# Nanobody replacements against an Actinomycetota cytoplasmic protein

The target is a cytoplasmic protein from Actinomycetota: MGRNDASSMGCTPNGSESTMTADDPLVTDPGHYRLLWENEHVRVLDYSDEPGDQTHPHHHPDSVMVTLTSFERQLTAGDRTAQVALDAGTAVWLAAQEHSGRNTGTTPTHTILIELKEATDTGVPTSVLGPSH

Starting nanobody, numbered sequentially along the chain: ELQLVESGGGLVQAGGSLTVSCAASGRTISDYPMAWSRQAPGKERELVAGILRSGSTFNADTVKGRFTISRDNAKNTLYLQMNSLKPEDTAMYYCAATKGAENLFSWDFDYWGQGTQVTVSG

Predicted structure:
């Protein structure tokens, strides 16, 4: 078990924009968040859990979450708490925030989180189109 | 433009039930994330329940298990079923909708109704 990069050795030199702070989900909850891939525009995470599982508080930049299962969760951000019931195939915007969550339903949670990075002003063209790894 | 008009408020005894409605016109409500918010006298407006375009819902913990948001697309109407009402539920209830992205916890609403008063006594 590495600090977070046992699965990331050698393939990308860390897209230089990737900073892993103590509140990064890959640091706080490595048993639930897995890096799928990353480039200079986005970092794509896979999140999964089972009923009763709970995360530590962690921070997300502006991101899009896509649900792959239907699930129920209690979400906590600061002093706000809400119960959500999301259907599979839902896409939602998550503004940059710190939150934690607990699976309060009877089904697994499985989502894809697409974290947005700040665009660079130089816009230097790349030779590839679409996702890269 | 989407227009929202609430109705169904009134006086109800503690422990009772009430349904408030929000009739929409000008646009189809299923195209919008929508919510119910409430404001008690002297208090800040509070988001109570929401429904996404997909039909997924959320509720604030303060009303968990007691309130149910729903919509009837054929009637272009949003509902809030309120059960086990408490005096603390007394507030003006507002229907709201957004053209924006569906956010968890931070919904900014573009359209608001004028509200319907719910008063819980006892």
């Amino acid at each position: 078990m590495g600090r977070n990069d046992a699965s990331s050795m050698g393939c990308t030199p860390n897209g230089s924009e990737s900073t892993m702070t103590a509140d990064d989900p890959l640091v706080t909850d490595p048993g639930h968040y897995r890096l799928l891939w990353e480039n200079e525009h986005v970092r794509v995470l896979d999140y999964s859990d089972e009923p009763g599982d709970q995360t530590h508080p962690h921070h997300h930049p502006d991101s899009v979450m896509v649900t792959l299962t239907s699930f129920e969760r209690q979400l906590t951000a600061g002093d706000r708490t809400a119960q959500v019931a999301l259907d599979a195939g839902t896409a939602v915007w998550l503004a940059a925030q710190e939150h934690s969550g607990r699976n309060t339903g009877t089904t697994p949670t499985h989502t894809i989180l697409i974290e947005l990075k700040e665009a660079t002003d130089t816009g230097v063209p790349t030779s590839v189109l679409g996702p890269s790894h | 433009e989407l227009q929202l008009v609430e109705s169904g408020g009134g006086l109800v005894q503690a422990g009772g039930s009430l349904t408030v409605s929000c009739a929409a016109s000008g646009r189809t409500i299923s195209d919008y994330p929508m919510a119910w918010s409430r404001q008690a006298p002297g208090k800040e407006r509070e988001l109570v329940a929401g429904i996404l375009r997909s039909g997924s819902t959320f509720n604030a913990d303060t009303v968990k298990g007691r309130f149910t948001i729903s919509r009837d697309n054929a009637k272009n109407t949003l509902y809030l079923q309120m059960n086990s009402l408490k005096p603390e539920d007394t507030a003006m209830y507002y229907c709201a909708a957004t053209k924006g992205a569906e956010n968890l916890f931070s919904w900014d609403f573009d359209y608001w109704g004028q509200g319907t008063q719910v008063t819980v006594s006892g």

Every structure here, and every gain, loss or tie, is a computed estimate and not a measurement.

## Round 1: T57W

Before I put T57W on the order sheet, tell me: does it hurt binding to the target?

Prediction: No, it helps. In the binder's CDR2, T57 makes a backbone-to-backbone hydrogen bond with target A85. Tryptophan keeps that bond and also rests against A85, so the added nonpolar contact may explain the gain. This variant becomes the reference, the best design so far and the basis for the next replacement.

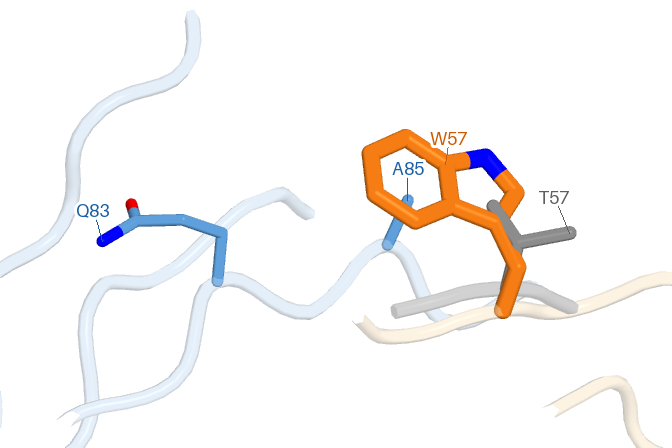
T57W beside target Q83 and A85, with the old side chain gray, the new one orange and target residues blue. Dashes in these pictures mark polar contacts in a single prediction; the text goes by what most predictions agree on, which may be fewer bonds.

## Round 2: F58I

True or false: the F58I variant would outperform the reference in binding the target.

Prediction: True, and I58 is carried forward. Both phenylalanine and isoleucine at this CDR2 position lie against target V84. The smaller, branched side chain may fit the valine more comfortably, but the unchanged contact does not itself explain the improvement.

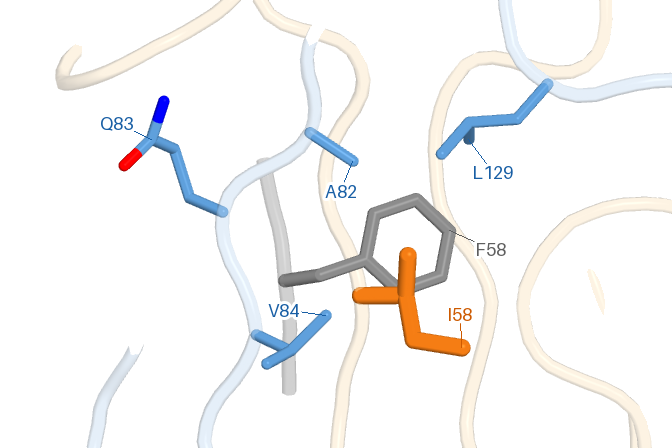
F58I with target A82, Q83, V84 and L129.

## Round 3: D108Q

Were the binder to carry D108Q, how would it fare against the target?

Prediction: Likely on par with the reference, so D108 stays. Neither residue at this CDR3 position keeps up any contact with the target, which is probably why removing the negative charge makes little difference.

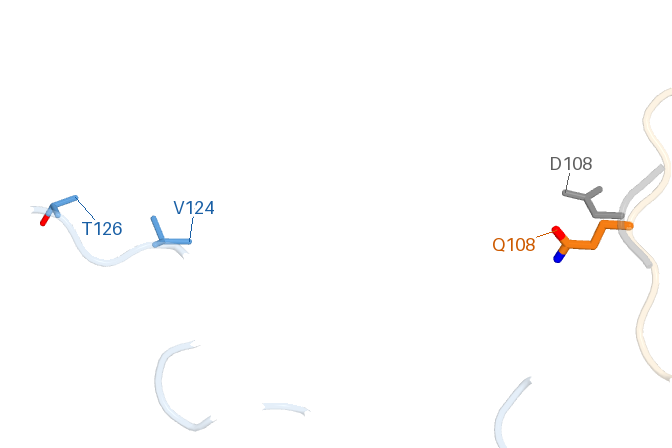
D108Q with target V124 and T126.

## Round 4: L104I

Before I order L104I, does it hurt binding?

Prediction: No, binding improves, and I104 joins the reference. In CDR3, leucine touches target L86, V92 and L94, whereas isoleucine touches L75 and V92. The neighboring binder residue, F105, also gains contact with target T76, R80 and T81. Moving the branch closer to the backbone may seat this part of the loop better on the target's hydrophobic strands.

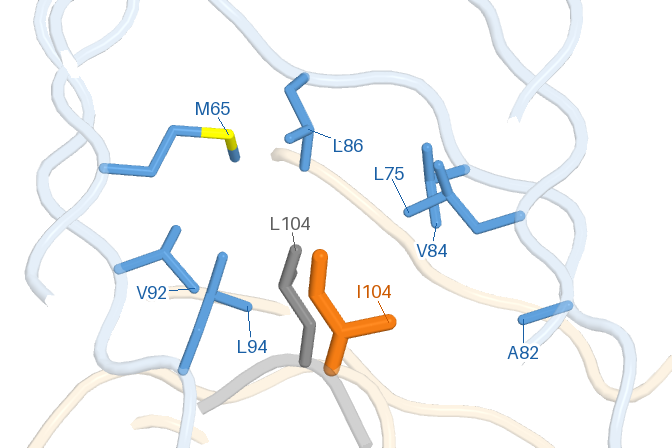
L104I among target residues including L75, L86, V92 and L94.

## Round 5: W57R

True or false: W57R would bind the target better than the reference does.

Prediction: False, it would underperform, and W57 is retained. Arginine preserves the backbone hydrogen bond to target A85 but gives up tryptophan's packing against Q83 and A85. A new hydrogen bond from binder S56 to target T90 does not compensate. A flexible, charged side chain may be poorly suited to this stretch of strand.

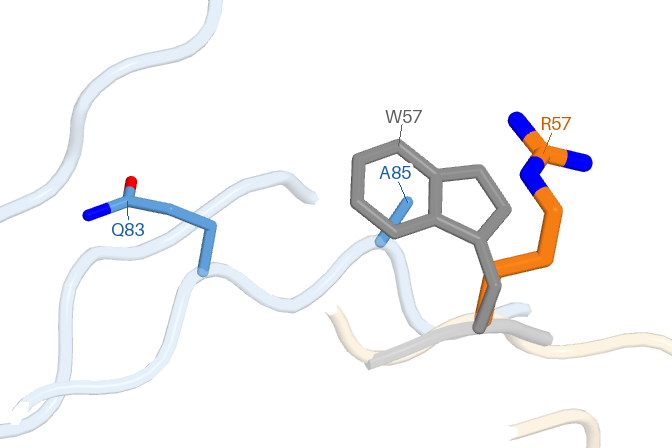
W57R beside target Q83 and A85.

## Round 6: S54N

How would a binder carrying S54N fare relative to the reference?

Prediction: Likely better, and the reference takes on N54. Serine at this CDR2 position only grazes target D87 and T90, while asparagine forms a hydrogen bond with T90. Its longer polar side chain plausibly spans a gap that serine cannot.

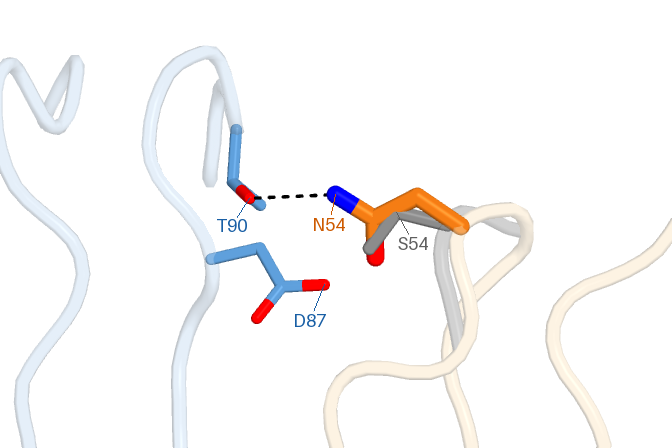
S54N with target D87 and T90.

## Round 7: F105E

Before F105E goes on the order sheet, does it cost any binding?

Prediction: Yes, binding suffers, so F105 stays. This CDR3 phenylalanine lies across target L75, T76, A77, R80 and A82. Glutamate holds on to just L75 and adds a hydrogen bond to target Q97, while binder I104 loses its own contact with L75. The polar bond appears to be a poor exchange for a ring covering a largely nonpolar patch.

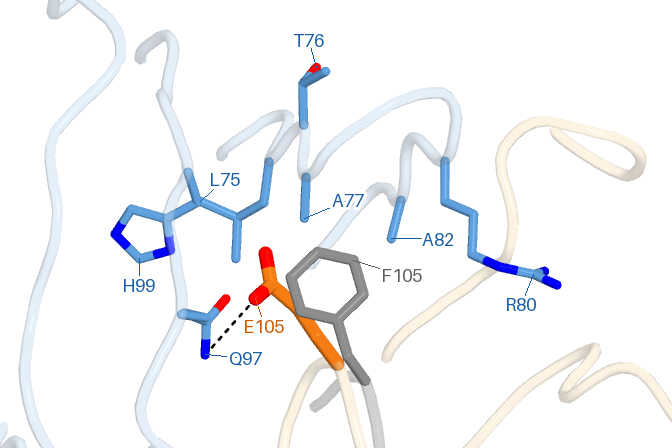
F105E with target L75, T76, A77, R80, A82, Q97 and H99.

## Round 8: S56N

True or false: the S56N variant would beat the reference.

Prediction: False, it would fall behind, and S56 is kept. In CDR2, serine sits against target L86 and hydrogen-bonds to the backbone of D87. Asparagine retains both interactions, adds packing with target A85 and D87, and makes further hydrogen bonds to D87 and T90.

These additions do not account for a worse result. Contacts also shift in CDR3, where binder E102 loses touch with target A91, so making room for the larger residue may disturb the overall fit.

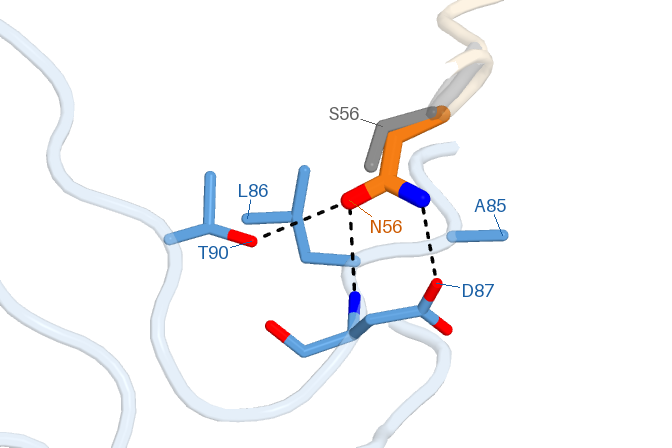
S56N with target A85, L86, D87 and T90, the old binder overlaid on the new pose.

## Round 9: N103V

Were the binder to carry N103V, how would it compare with the reference?

Prediction: Likely about level, so N103 remains. Asparagine at this CDR3 position only skims target V92 and W93. Valine settles against W93, but binder A101 loses its contact with that same residue. Binder F105 meanwhile gains a backbone hydrogen bond to target R80 and lets go of T76. The gains and losses may simply cancel.

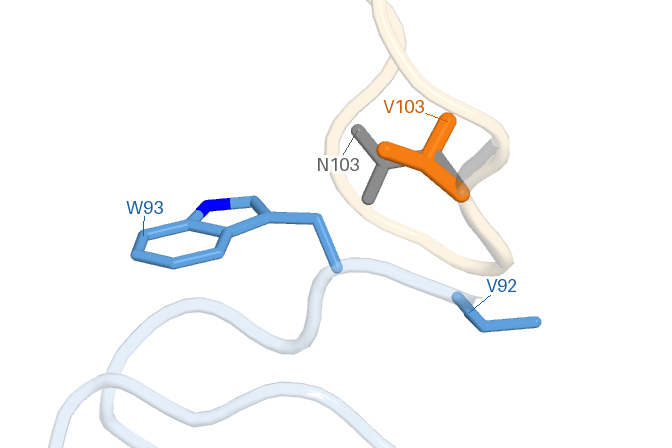
N103V beside target V92 and W93.

## Round 10: I104M

If I order I104M, should I expect binding to suffer?

Prediction: Yes, it weakens, and the reference keeps I104. Isoleucine contacts target L75 and V92. Methionine reaches V84, L86, V92 and L94 but misses L75, and binder E102 parts from target A91. The leucine replaced in round 4 also lacks the L75 contact, which suggests that a compact fit there matters more than a wide reach.

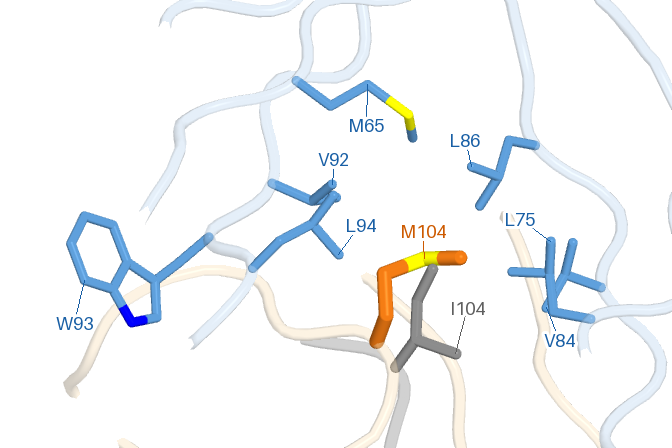
I104M among target residues including L75, V84, L86, V92 and L94.

## Round 11: F105R

True or false: F105R would outperform the reference against the target.

Prediction: False, it would do far worse, so F105 is retained. In place of the ring's broad packing, arginine makes only glancing contact with target L75, A77 and Q97. The hydrogen bond between binder framework residue D61 and target Q83 also disappears. With either charge faring worse here, the patch seems to favor a hydrophobic side chain.

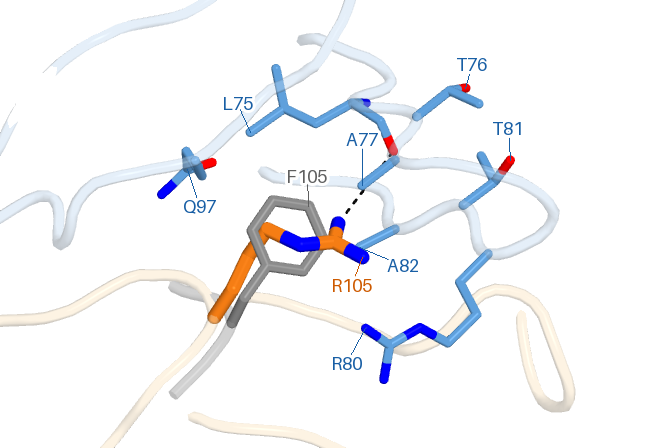
F105R with target residues including L75, A77, R80, A82 and Q97.

## Round 12: W57T

Were the binder to return to threonine through W57T, how would it fare?

Prediction: Likely on par with the reference, which keeps W57. Threonine maintains the backbone bond to target A85 without tryptophan's packing on Q83 and A85. Elsewhere, binder I104 picks up target V84 and binder F105 gains a backbone hydrogen bond to target R80, while binder A101 loses target W93. Tryptophan's advantage in round 1 therefore seems to depend on the surrounding sequence, and lost packing alone cannot explain arginine's result in round 5.

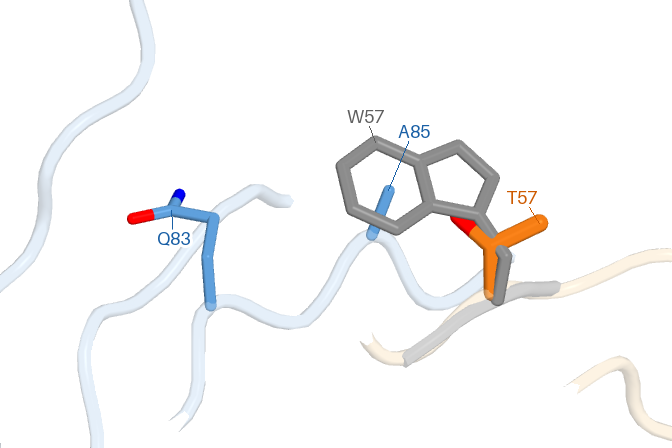
W57T beside target Q83 and A85.

## Round 13: S56I

Before I put S56I on the order sheet, does it hurt binding?

Prediction: Yes, severely, and S56 stays. Serine fits against target L86 and bonds to the D87 backbone, but with isoleucine the binder cannot be placed reliably on the target. There are no trustworthy new contacts to examine, though added bulk and the loss of the hydroxyl are plausible causes.

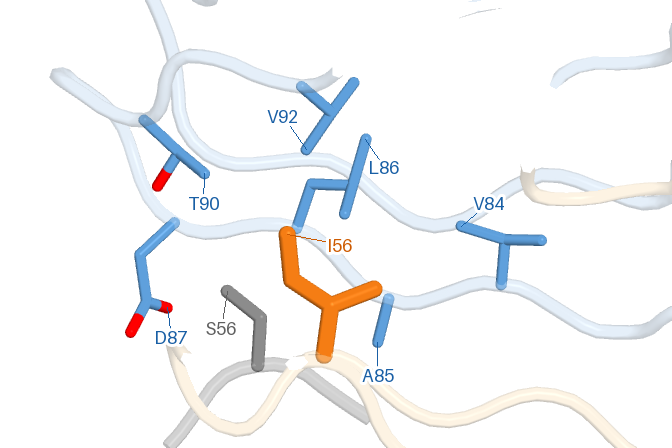
S56I with target V84, A85, L86, D87, T90 and V92.

## Round 14: S56Y

True or false: the S56Y variant would bind better than the reference.

Prediction: False, it would fall far short, so serine is kept again. The modelled complex has no dependable arrangement to compare with serine's contacts at target L86 and D87. Tyrosine does have a hydroxyl, but carries it at the far end of a large ring. Together with asparagine and isoleucine, it points to limited room at binder position 56.

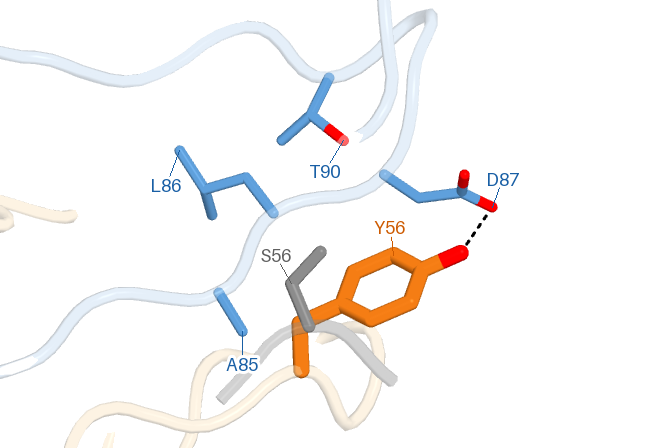
S56Y with target A85, L86, D87 and T90.

## Round 15: L52V

Were the binder to carry L52V, how would it fare relative to the reference?

Prediction: Likely far worse, so L52 remains. This CDR2 leucine only brushes target L86, T90 and V92, and the shorter valine has no lasting contact at all. Binder E102 also loses target A91, and binder K64 comes near the similarly charged target R102. The light contacts of L52 hardly explain so large a drop. It may help shape the binding loops.

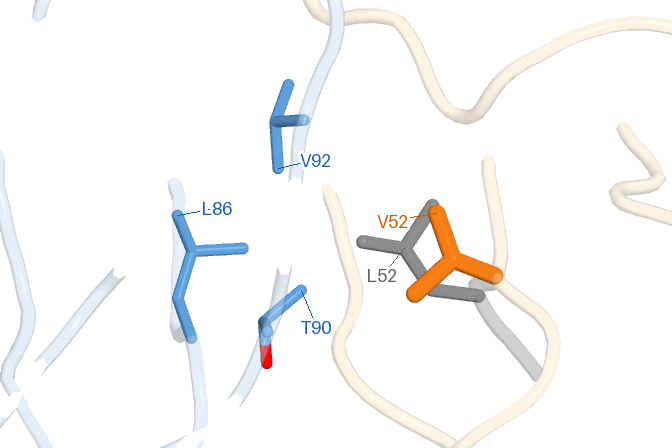
L52V with target L86, T90 and V92.

## The resulting design

The best design carries S54N, T57W, F58I and L104I. It is predicted to bind far better than the starting nanobody, and its interface is modelled with confidence.

Final sequence: ELQLVESGGGLVQAGGSLTVSCAASGRTISDYPMAWSRQAPGKERELVAGILRNGSWINADTVKGRFTISRDNAKNTLYLQMNSLKPEDTAMYYCAATKGAENIFSWDFDYWGQGTQVTVSG

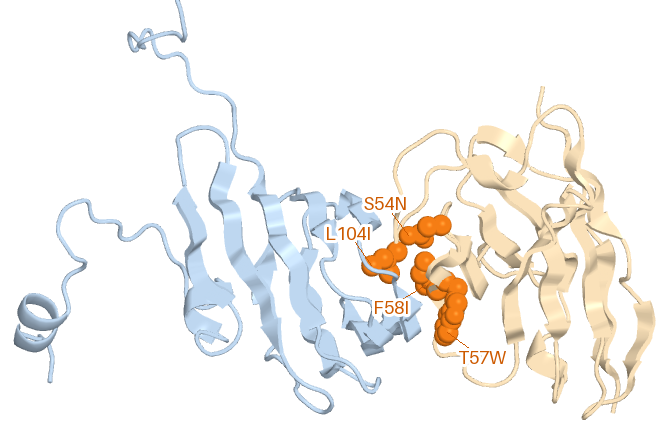
The whole final complex, with the target pale blue, the binder pale orange and the side chains that differ from the start as orange spheres.

## What does this target want from a binder?

The predictions favor a binder that pairs its backbone with the target's strands. Binder W57, N59 and D61 bond in this way to target A85, Q83 and T81, respectively, and binder E102 does so with target W93.

Around those bonds, they favor hydrophobic side chains of particular shapes: isoleucine at 58 against target V84, isoleucine at 104 against target L75 and V92, and phenylalanine at 105 across the patch around target L75 and A77. Near target D87 and T90, the preference is for a small serine at 56, a hydrogen-bonding asparagine at 54, and leucine over valine at 52. Position 57 accepts tryptophan or threonine in the improved design, and the replacements tried at 103 and 108 make little difference.

The predictions argue against charge at 105, arginine at 57, methionine at 104 and larger residues at 56. As S56N and I104M show, touching more of the target does not guarantee better predicted binding.